Designing a nanobody against an HI0074 family nucleotidyltransferase subunit

This site posed a problem of mixed chemistry: a largely helical surface on which acidic, basic and neutral polar side chains lay among hydrophobic ones. A binder had to cover the nonpolar patches without burying polar groups unpaired or crowding like charges together.

The target was the substrate-binding subunit of an HI0074 family nucleotidyltransferase from Negativicutes: MIQRFEFSFELIWKCAKEHLYVQDGIDAASPKKVIRACRETGLLSEAETEQALKMVDDRNLTTHIYDEAFAASLIGRFPEYDAVMHSWLEKLK

The starting binder was a 121-residue nanobody: QVQLQESGGGLVQPGGSLRLSCAASGRIDSDADMSWFRQAPGKEREFVAVAYGDGSRTFYADSVQGRFTVSRDDAKNTVYLQMNSLKPEDTAVYYCAILLYDGYDFSPLYWGQGTQVTVSA

In silico complex, binder last:
Amino acid sequence: MIQRFEFSFELIWKCAKEHLYVQDGIDAASPKKVIRACRETGLLSEAETEQALKMVDDRNLTTHIYDEAFAASLIGRFPEYDAVMHSWLEKLK
Amino acid sequence: QVQLQESGGGLVQPGGSLRLSCAASGRIDSDADMSWFRQAPGKEREFVAVAYGDGSRTFYADSVQGRFTVSRDDAKNTVYLQMNSLKPEDTAVYYCAILLYDGYDFSPLYWGQGTQVTVSA
Repeated sequence: MIQRFEFSFELIWKCAKEHLYVQDGIDAASPKKVIRACRETGLLSEAETEQALKMVDDRNLTTHIYDEAFAASLIGRFPEYDAVMHSWLEKLK
Repeated sequence: QVQLQESGGGLVQPGGSLRLSCAASGRIDSDADMSWFRQAPGKEREFVAVAYGDGSRTFYADSVQGRFTVSRDDAKNTVYLQMNSLKPEDTAVYYCAILLYDGYDFSPLYWGQGTQVTVSA
């Protein structure tokens, strides 16, 4: 479950990075810079941007720790995260 | 490459306070996460706290929640750990660690050398 989140989020933000470079000439160097540029270019709404920035924080922490309470909390956020990732992916097509 | 220098460790009585610092050499993106880990003798290294990039969010291990405060000064490339209400079980070598981005992939977690904190009566 968490590994699927890690993989899906990695794929989508990197796809967005390529889209921004090809379509807008924007070369963003970090996931959070990519996400902010997606807000500015209309690929994410303001509410979706807030959730995407939280995904970066959660993704980074999954690589540093294993903690049962954190994992349960993160899994509880997956429905909202999945909705944002689905909407984001549709805009990148 | 980035090099990390911890300082501020020492011997302190139970209930005391210490403030750890970790200065990074080189350029650190404000989006990089700055974190603290610790390792007690005979135990695995464990997470303590993180100050996420962009500076607005933090996260703490349960064992230190409410007693420790992580903060960062991006102008100085420095992360701090304020440690209050120290207990003997907080005795460990404390390491700072930074996650950097290389423009395409997650960069490896960079580690400092560690600073000893000893809490004993």

Nothing here was measured; every structure and outcome is a computed prediction. Numbering runs sequentially along each chain and follows no antibody scheme. All swaps were in the binder, and each step was made on the current lead, initially the starting nanobody, and compared with it.

Step 1. D33Y/F106Q changed CDR1 and CDR3. D33 had hydrogen-bonded to target N60 but lay near the like-charged target D57, while F106 had rested on target E10, R59 and N60. The pair was predicted to benefit binding and became the current lead. In a shifted pose, Y33 hydrogen-bonded to target D57 and N60 and lay against both and L61; Q106 made no steady contact. Trading repulsion for a hydrogen bond and a ring plausibly helped, though the swaps were not tested apart.

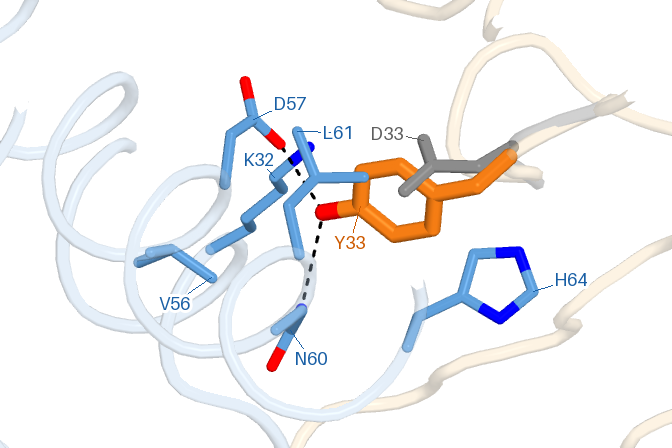
D33Y near target D57, N60 and L61, with the old binder overlaid on the new pose, the old side chain gray, the new one orange and target residues blue. Dashes in these pictures mark polar contacts in a single prediction; only those that persist from model to model count as bonds in the text.

Step 2. Y101A/Y104E replaced two CDR3 tyrosines, the first resting on target N60 and the second only grazing target A29. The modelled complex appeared about as stable as the current lead, which stayed. A101 just brushed N60, and E104 just brushed A29. Neither ring seemed to contribute much in this pose.

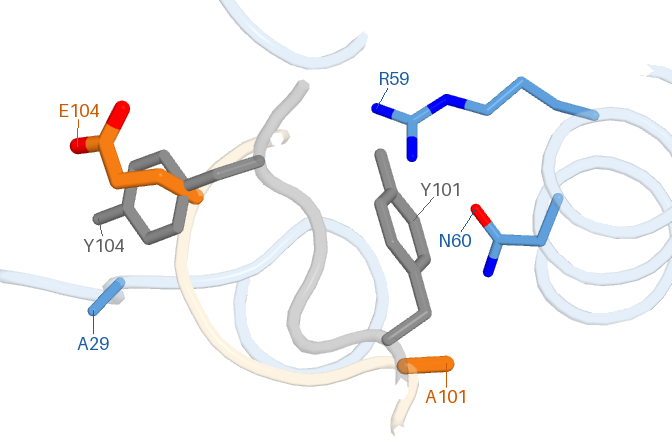
Y101A and Y104E with target A29, R59 and N60.

Step 3. Y33H/Y104S altered the CDR1 tyrosine bonded to target D57 and N60, and the CDR3 tyrosine skimming target A29. With these installed, the binder was expected to be far inferior, and both were dropped. H33 still touched target D57 and L61 but formed neither hydrogen bond, and S104 found no steady partner. Since Y104 had touched so little, the likelier cause was that histidine could not reproduce tyrosine's reach.

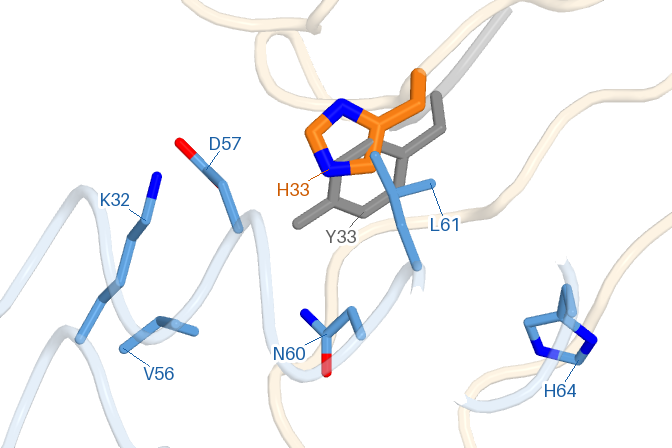
Y33H with target D57, N60 and L61.

Step 4. F59W/Y101A enlarged a CDR2 ring lying on target I65, A69 and F70, and trimmed the CDR3 tyrosine on target N60. This variant was predicted to engage the target more strongly and became the current lead. W59 covered target A69, F70 and S73 and hydrogen-bonded to D67, while A101 hardly reached N60. The broad indole, with its NH donor, probably suited this partly polar patch, though neither swap was isolated.

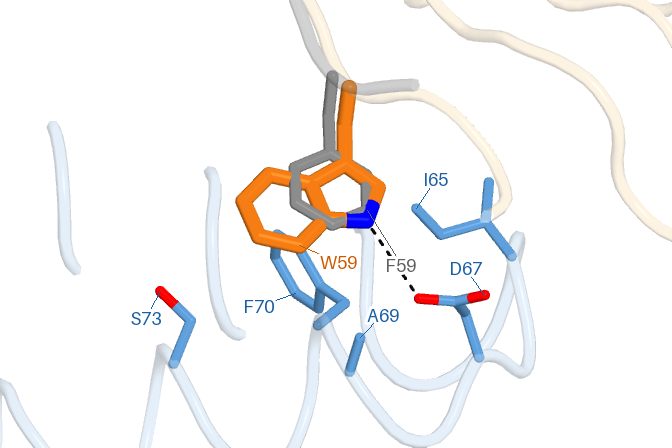
F59W with target I65, D67, A69, F70 and S73.

Step 5. G53S/Y104E changed a CDR2 glycine without steady contacts and the CDR3 tyrosine, which in the current lead lay on target W13, P31 and R59 and hydrogen-bonded to R59. The target was predicted to be held more tightly, so both were kept. E104 formed a salt bridge with target K17, lay against W13 and K17, and made backbone hydrogen bonds involving A29 and R59. S53 only skimmed target K32. The new charge pair was a plausible reason, but E104 had found no such partner in step 2, so its value probably depended on the loop's position.

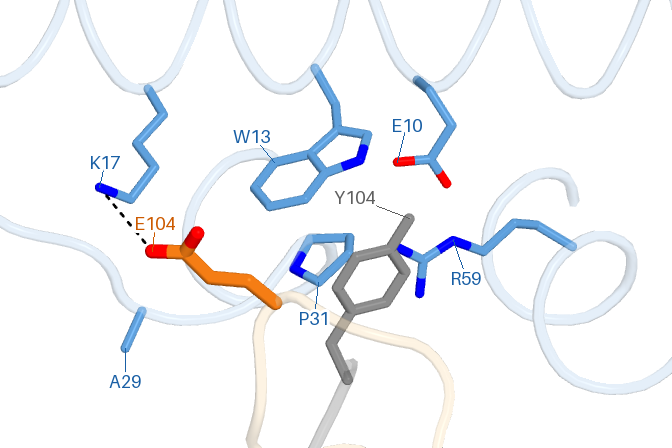
Y104E with target W13, K17, A29 and R59.

Step 6. Y52N/L109I replaced a CDR2 ring spanning target D57 and L61, and a CDR3 leucine against target H64. The pair appeared strongly detrimental to predicted binding and was discarded. N52 hydrogen-bonded to D57 but left L61, while I109 still touched H64. Binder D31 also lost its salt bridge to target R36, gaining one to K32. A small amide probably could not replace the ring's nonpolar cover.

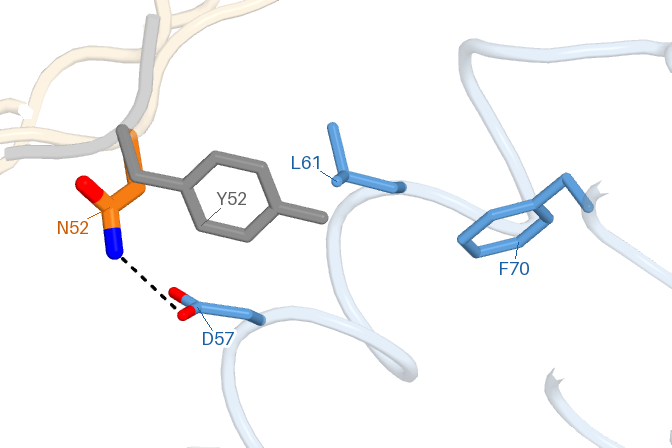
Y52N with target D57, L61 and F70.

Step 7. G103I/E104Y changed a CDR3 glycine grazing target A29, S30 and P31, and the glutamate paired with target K17. Carrying these, the modelled complex appeared far less stable, and the current lead stood. Y104 lay on target E10, W13 and K14 and hydrogen-bonded to K14, but the salt bridge and backbone bonds were gone. I103 only brushed target R59 and N60. Losing the charge, or forcing a branched residue into a glycine position, may have displaced the loop.

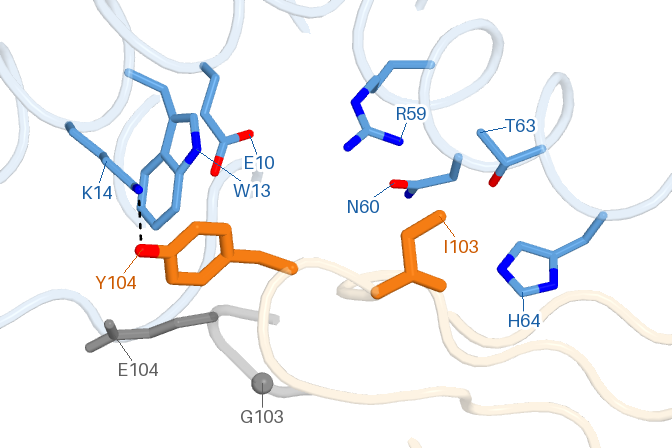
G103I and E104Y near target E10, W13, K14, R59 and N60, with the old binder overlaid on the new pose.

Step 8. L99M/Q106P were both in CDR3, where L99 had lain on target N60 and H64, and Q106 had touched target R59 and hydrogen-bonded to its backbone. With these installed, the binder was expected to be superior, and it became the current lead. M99 kept the same partners, P106 sat against target R59 and T63, and binder V50 gained contact with target L61. Proline may have stiffened the loop in a useful shape, or flexible methionine may have fitted more closely.

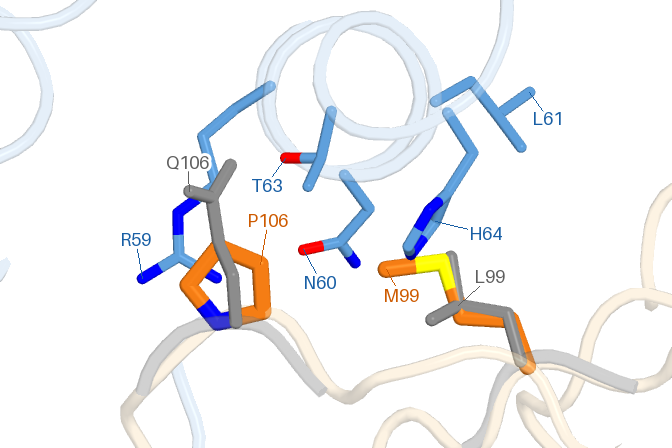
L99M and Q106P with target R59, N60, T63 and H64.

Step 9. D31N/P108L neutralized a CDR1 aspartate that touched target K32 and formed a salt bridge with R36, and replaced a CDR3 proline at the edge of target H64. The variant was predicted to engage the target far less strongly and was set aside. N31 had no steady contact, L108 hardly met H64, and binder E104 lost contacts with target K17 and A29. Asparagine kept the shape without the charge, suggesting that charge mattered, although losing proline could also have unsettled CDR3.

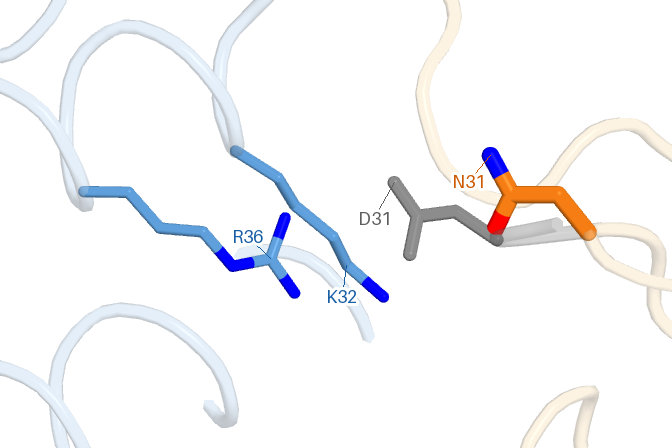
D31N with target K32 and R36.

Step 10. Y33L/M99I changed the tyrosine bonded to target D57 and N60, and the methionine on target N60 and H64. The target was expected to be held much more weakly, so neither was adopted. L33 touched target D57 and L61 without hydrogen bonds, and I99 touched only H64. Both had let go of N60, which suggested that nonpolar bulk alone served this polar spot poorly.

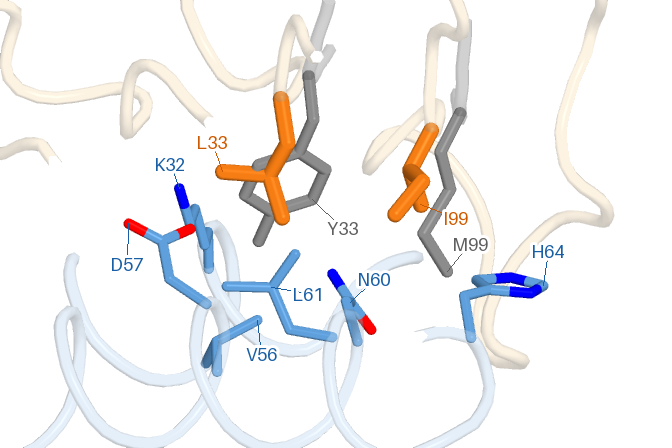
Y33L and M99I with target D57, N60, L61 and H64.

Step 11. V50R/A101Y enlarged a CDR2 valine against target L61 and a CDR3 alanine just reaching target S30 and N60. The pair appeared highly detrimental to predicted binding and went no further. The binder could not be placed with confidence, so there were no contacts to explain the result. Earlier leads had accommodated Y101, making a long, charged arginine beside leucine the more natural suspect.

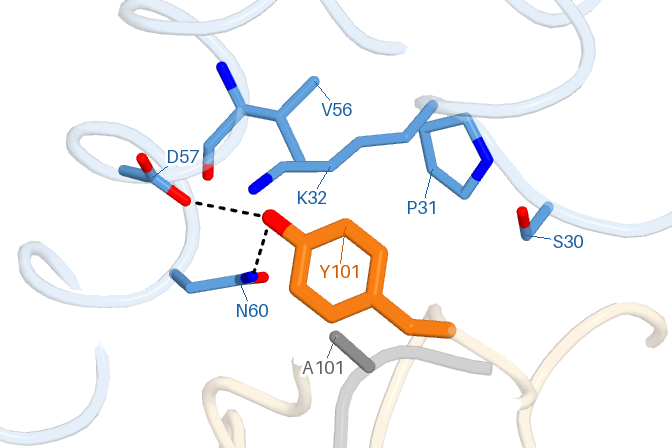
A101Y with target S30, P31, K32 and N60.

Step 12. S53T/P108T changed two peripheral residues, one in CDR2 grazing target K32 and one in CDR3 grazing target H64. The modelled complex appeared much less stable than the current lead, which was retained. T53 skimmed target D57, and T108 touched nothing steadily. Binder P106 also came away from target R59 and T63, and binder E104 stopped resting on target K17. The direct contacts explained little; a change in loop shape was possible.

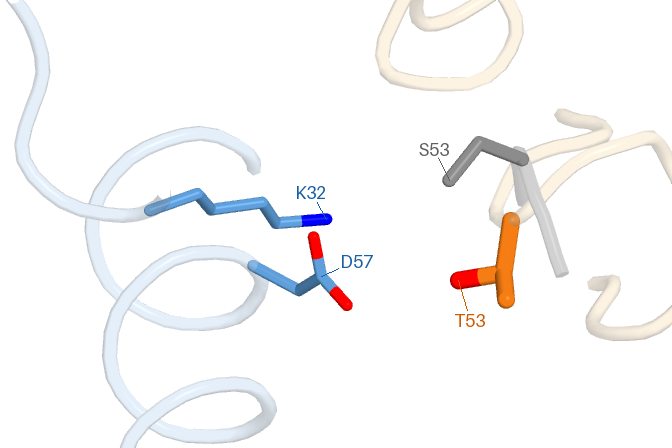
S53T with target K32 and D57.

Step 13. Y52R/P106Q replaced the ring on target D57 and L61 and the proline on target R59 and T63. With these installed, the binder was predicted to be greatly inferior, and it was not carried forward. R52 formed a salt bridge with D57 but left L61 and approached the positive target K32. Q106 kept only T63. As in step 6, a polar link to D57 apparently did not make up for the missing ring, though reversing the proline may have added to the loss.

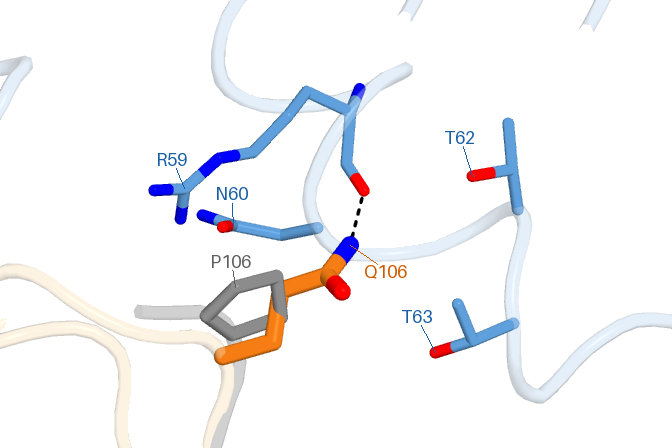
P106Q with target R59, N60 and T63.

Step 14. S53W/R57H were both in CDR2, where S53 had skimmed target K32 and R57 had formed a salt bridge with target D57. This variant was computed to engage the target far less strongly, and the current lead remained. Neither new residue made steady contact, and binder D31 lost its hold on target K32 and R36. Shorter, mostly neutral histidine was a poor substitute for arginine, and the bulky tryptophan may have disturbed its neighbors.

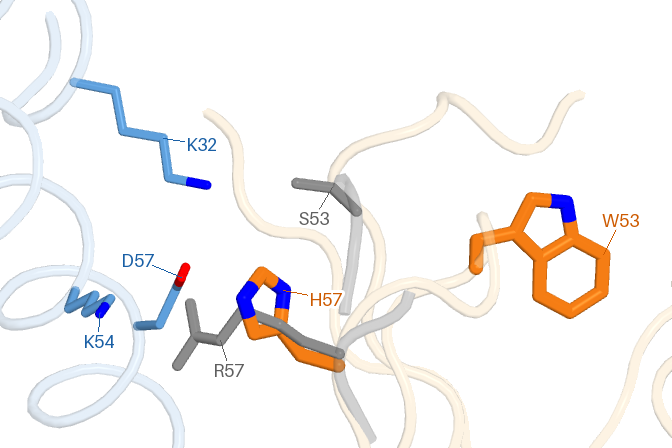
S53W and R57H with target K32, K54 and D57.

Step 15. D31T/P108N changed the aspartate at target K32 and R36 and the proline bordering target H64. The target was predicted to be held far more weakly, so both were rejected. T31 had no steady partner, N108 only brushed H64, and binder E104 lost contacts with target K17 and A29. This echoed step 9, again without separating the lost charge from the lost proline.

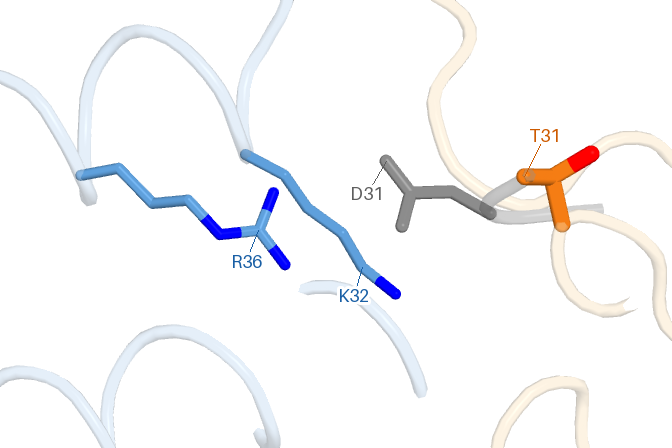
D31T with target K32 and R36.

Step 16. Y33D/W59F restored two starting residues, removing the tyrosine at target D57, N60 and L61 and the tryptophan on target A69, F70 and S73. The pair appeared severely detrimental to predicted binding and was not kept. F59 retained the tryptophan's partners, whereas D33 lost the hydrogen bonds and again put a negative charge beside target D57. That pointed to position 33 as the likelier cause.

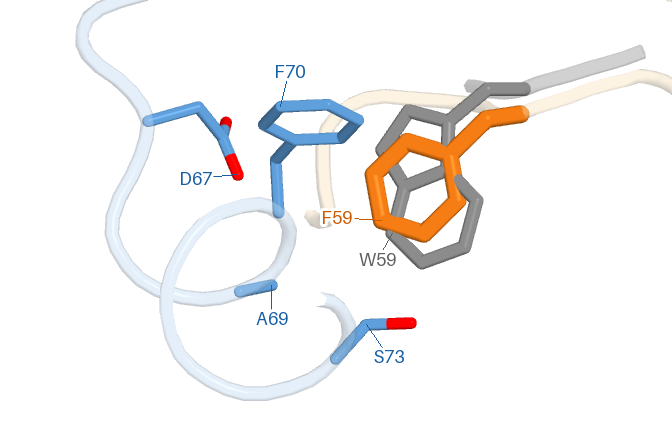
W59F with target D67, A69, F70 and S73.

Step 17. R57Q/L109E changed the arginine paired with target D57 and the leucine against target H64. Carrying these, the modelled complex appeared far less stable, leaving the current lead in place. Q57 only grazed target K54 and D57, while E109 kept contact with H64 and added a hydrogen bond. Binder D31 again lost target K32 and R36. As in step 14, removing the arginine may have loosened this side of the interface.

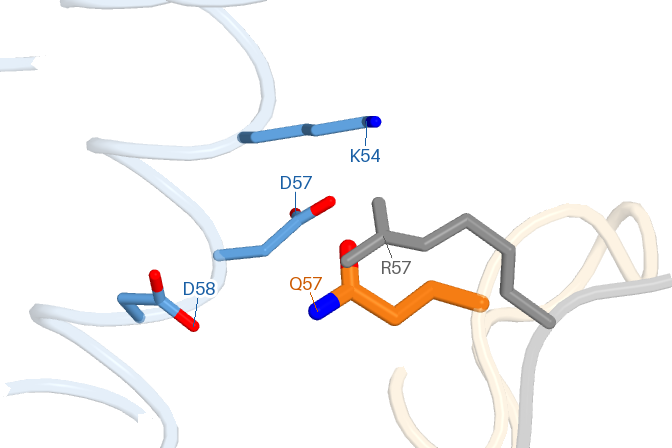
R57Q with target K54, D57 and D58.

The best design overall came from step 8 and carried D33Y/G53S/F59W/L99M/Y101A/Y104E/F106P. It had a confidently modelled interface and was predicted to bind far better than the starting nanobody.

Its sequence was: QVQLQESGGGLVQPGGSLRLSCAASGRIDSDAYMSWFRQAPGKEREFVAVAYSDGSRTWYADSVQGRFTVSRDDAKNTVYLQMNSLKPEDTAVYYCAIMLADGEDPSPLYWGQGTQVTVSA

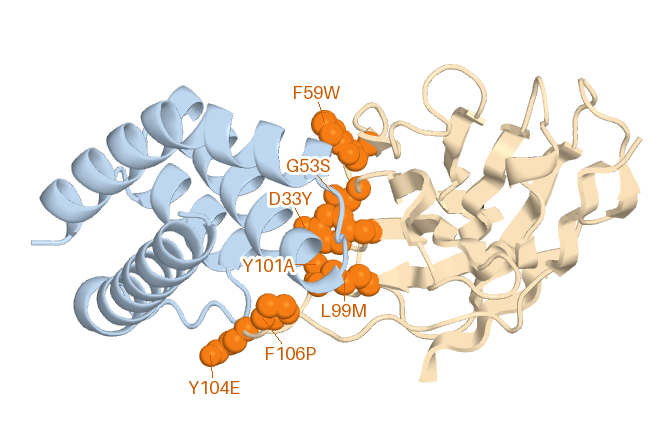
The whole final complex, with the target pale blue, the binder pale orange and side chains that differ from the start as orange spheres.

Because swaps came in pairs, preferences at single positions remain inferences. The predictions favored a tyrosine at binder position 33, hydrogen-bonding to target D57 and N60 while covering L61, with binder Y52 and V50 completing that cover. They favored three charge pairs: binder D31 with target R36, binder R57 with target D57, and binder E104 with target K17. A large aromatic at binder position 59 suited target A69 and F70, and nonpolar binder M99 and L109 suited target H64. In CDR3, the models also favored retaining G103, P106 and P108, possibly for loop shape, while alanine sufficed at 101.

The predictions argued against an acid at binder position 33, polar replacements for the ring at 52, neutralizing any of the three charge pairs, and added bulk at 50, 53 or 103. A new hydrogen bond or salt bridge was not enough when established contacts were lost along with it.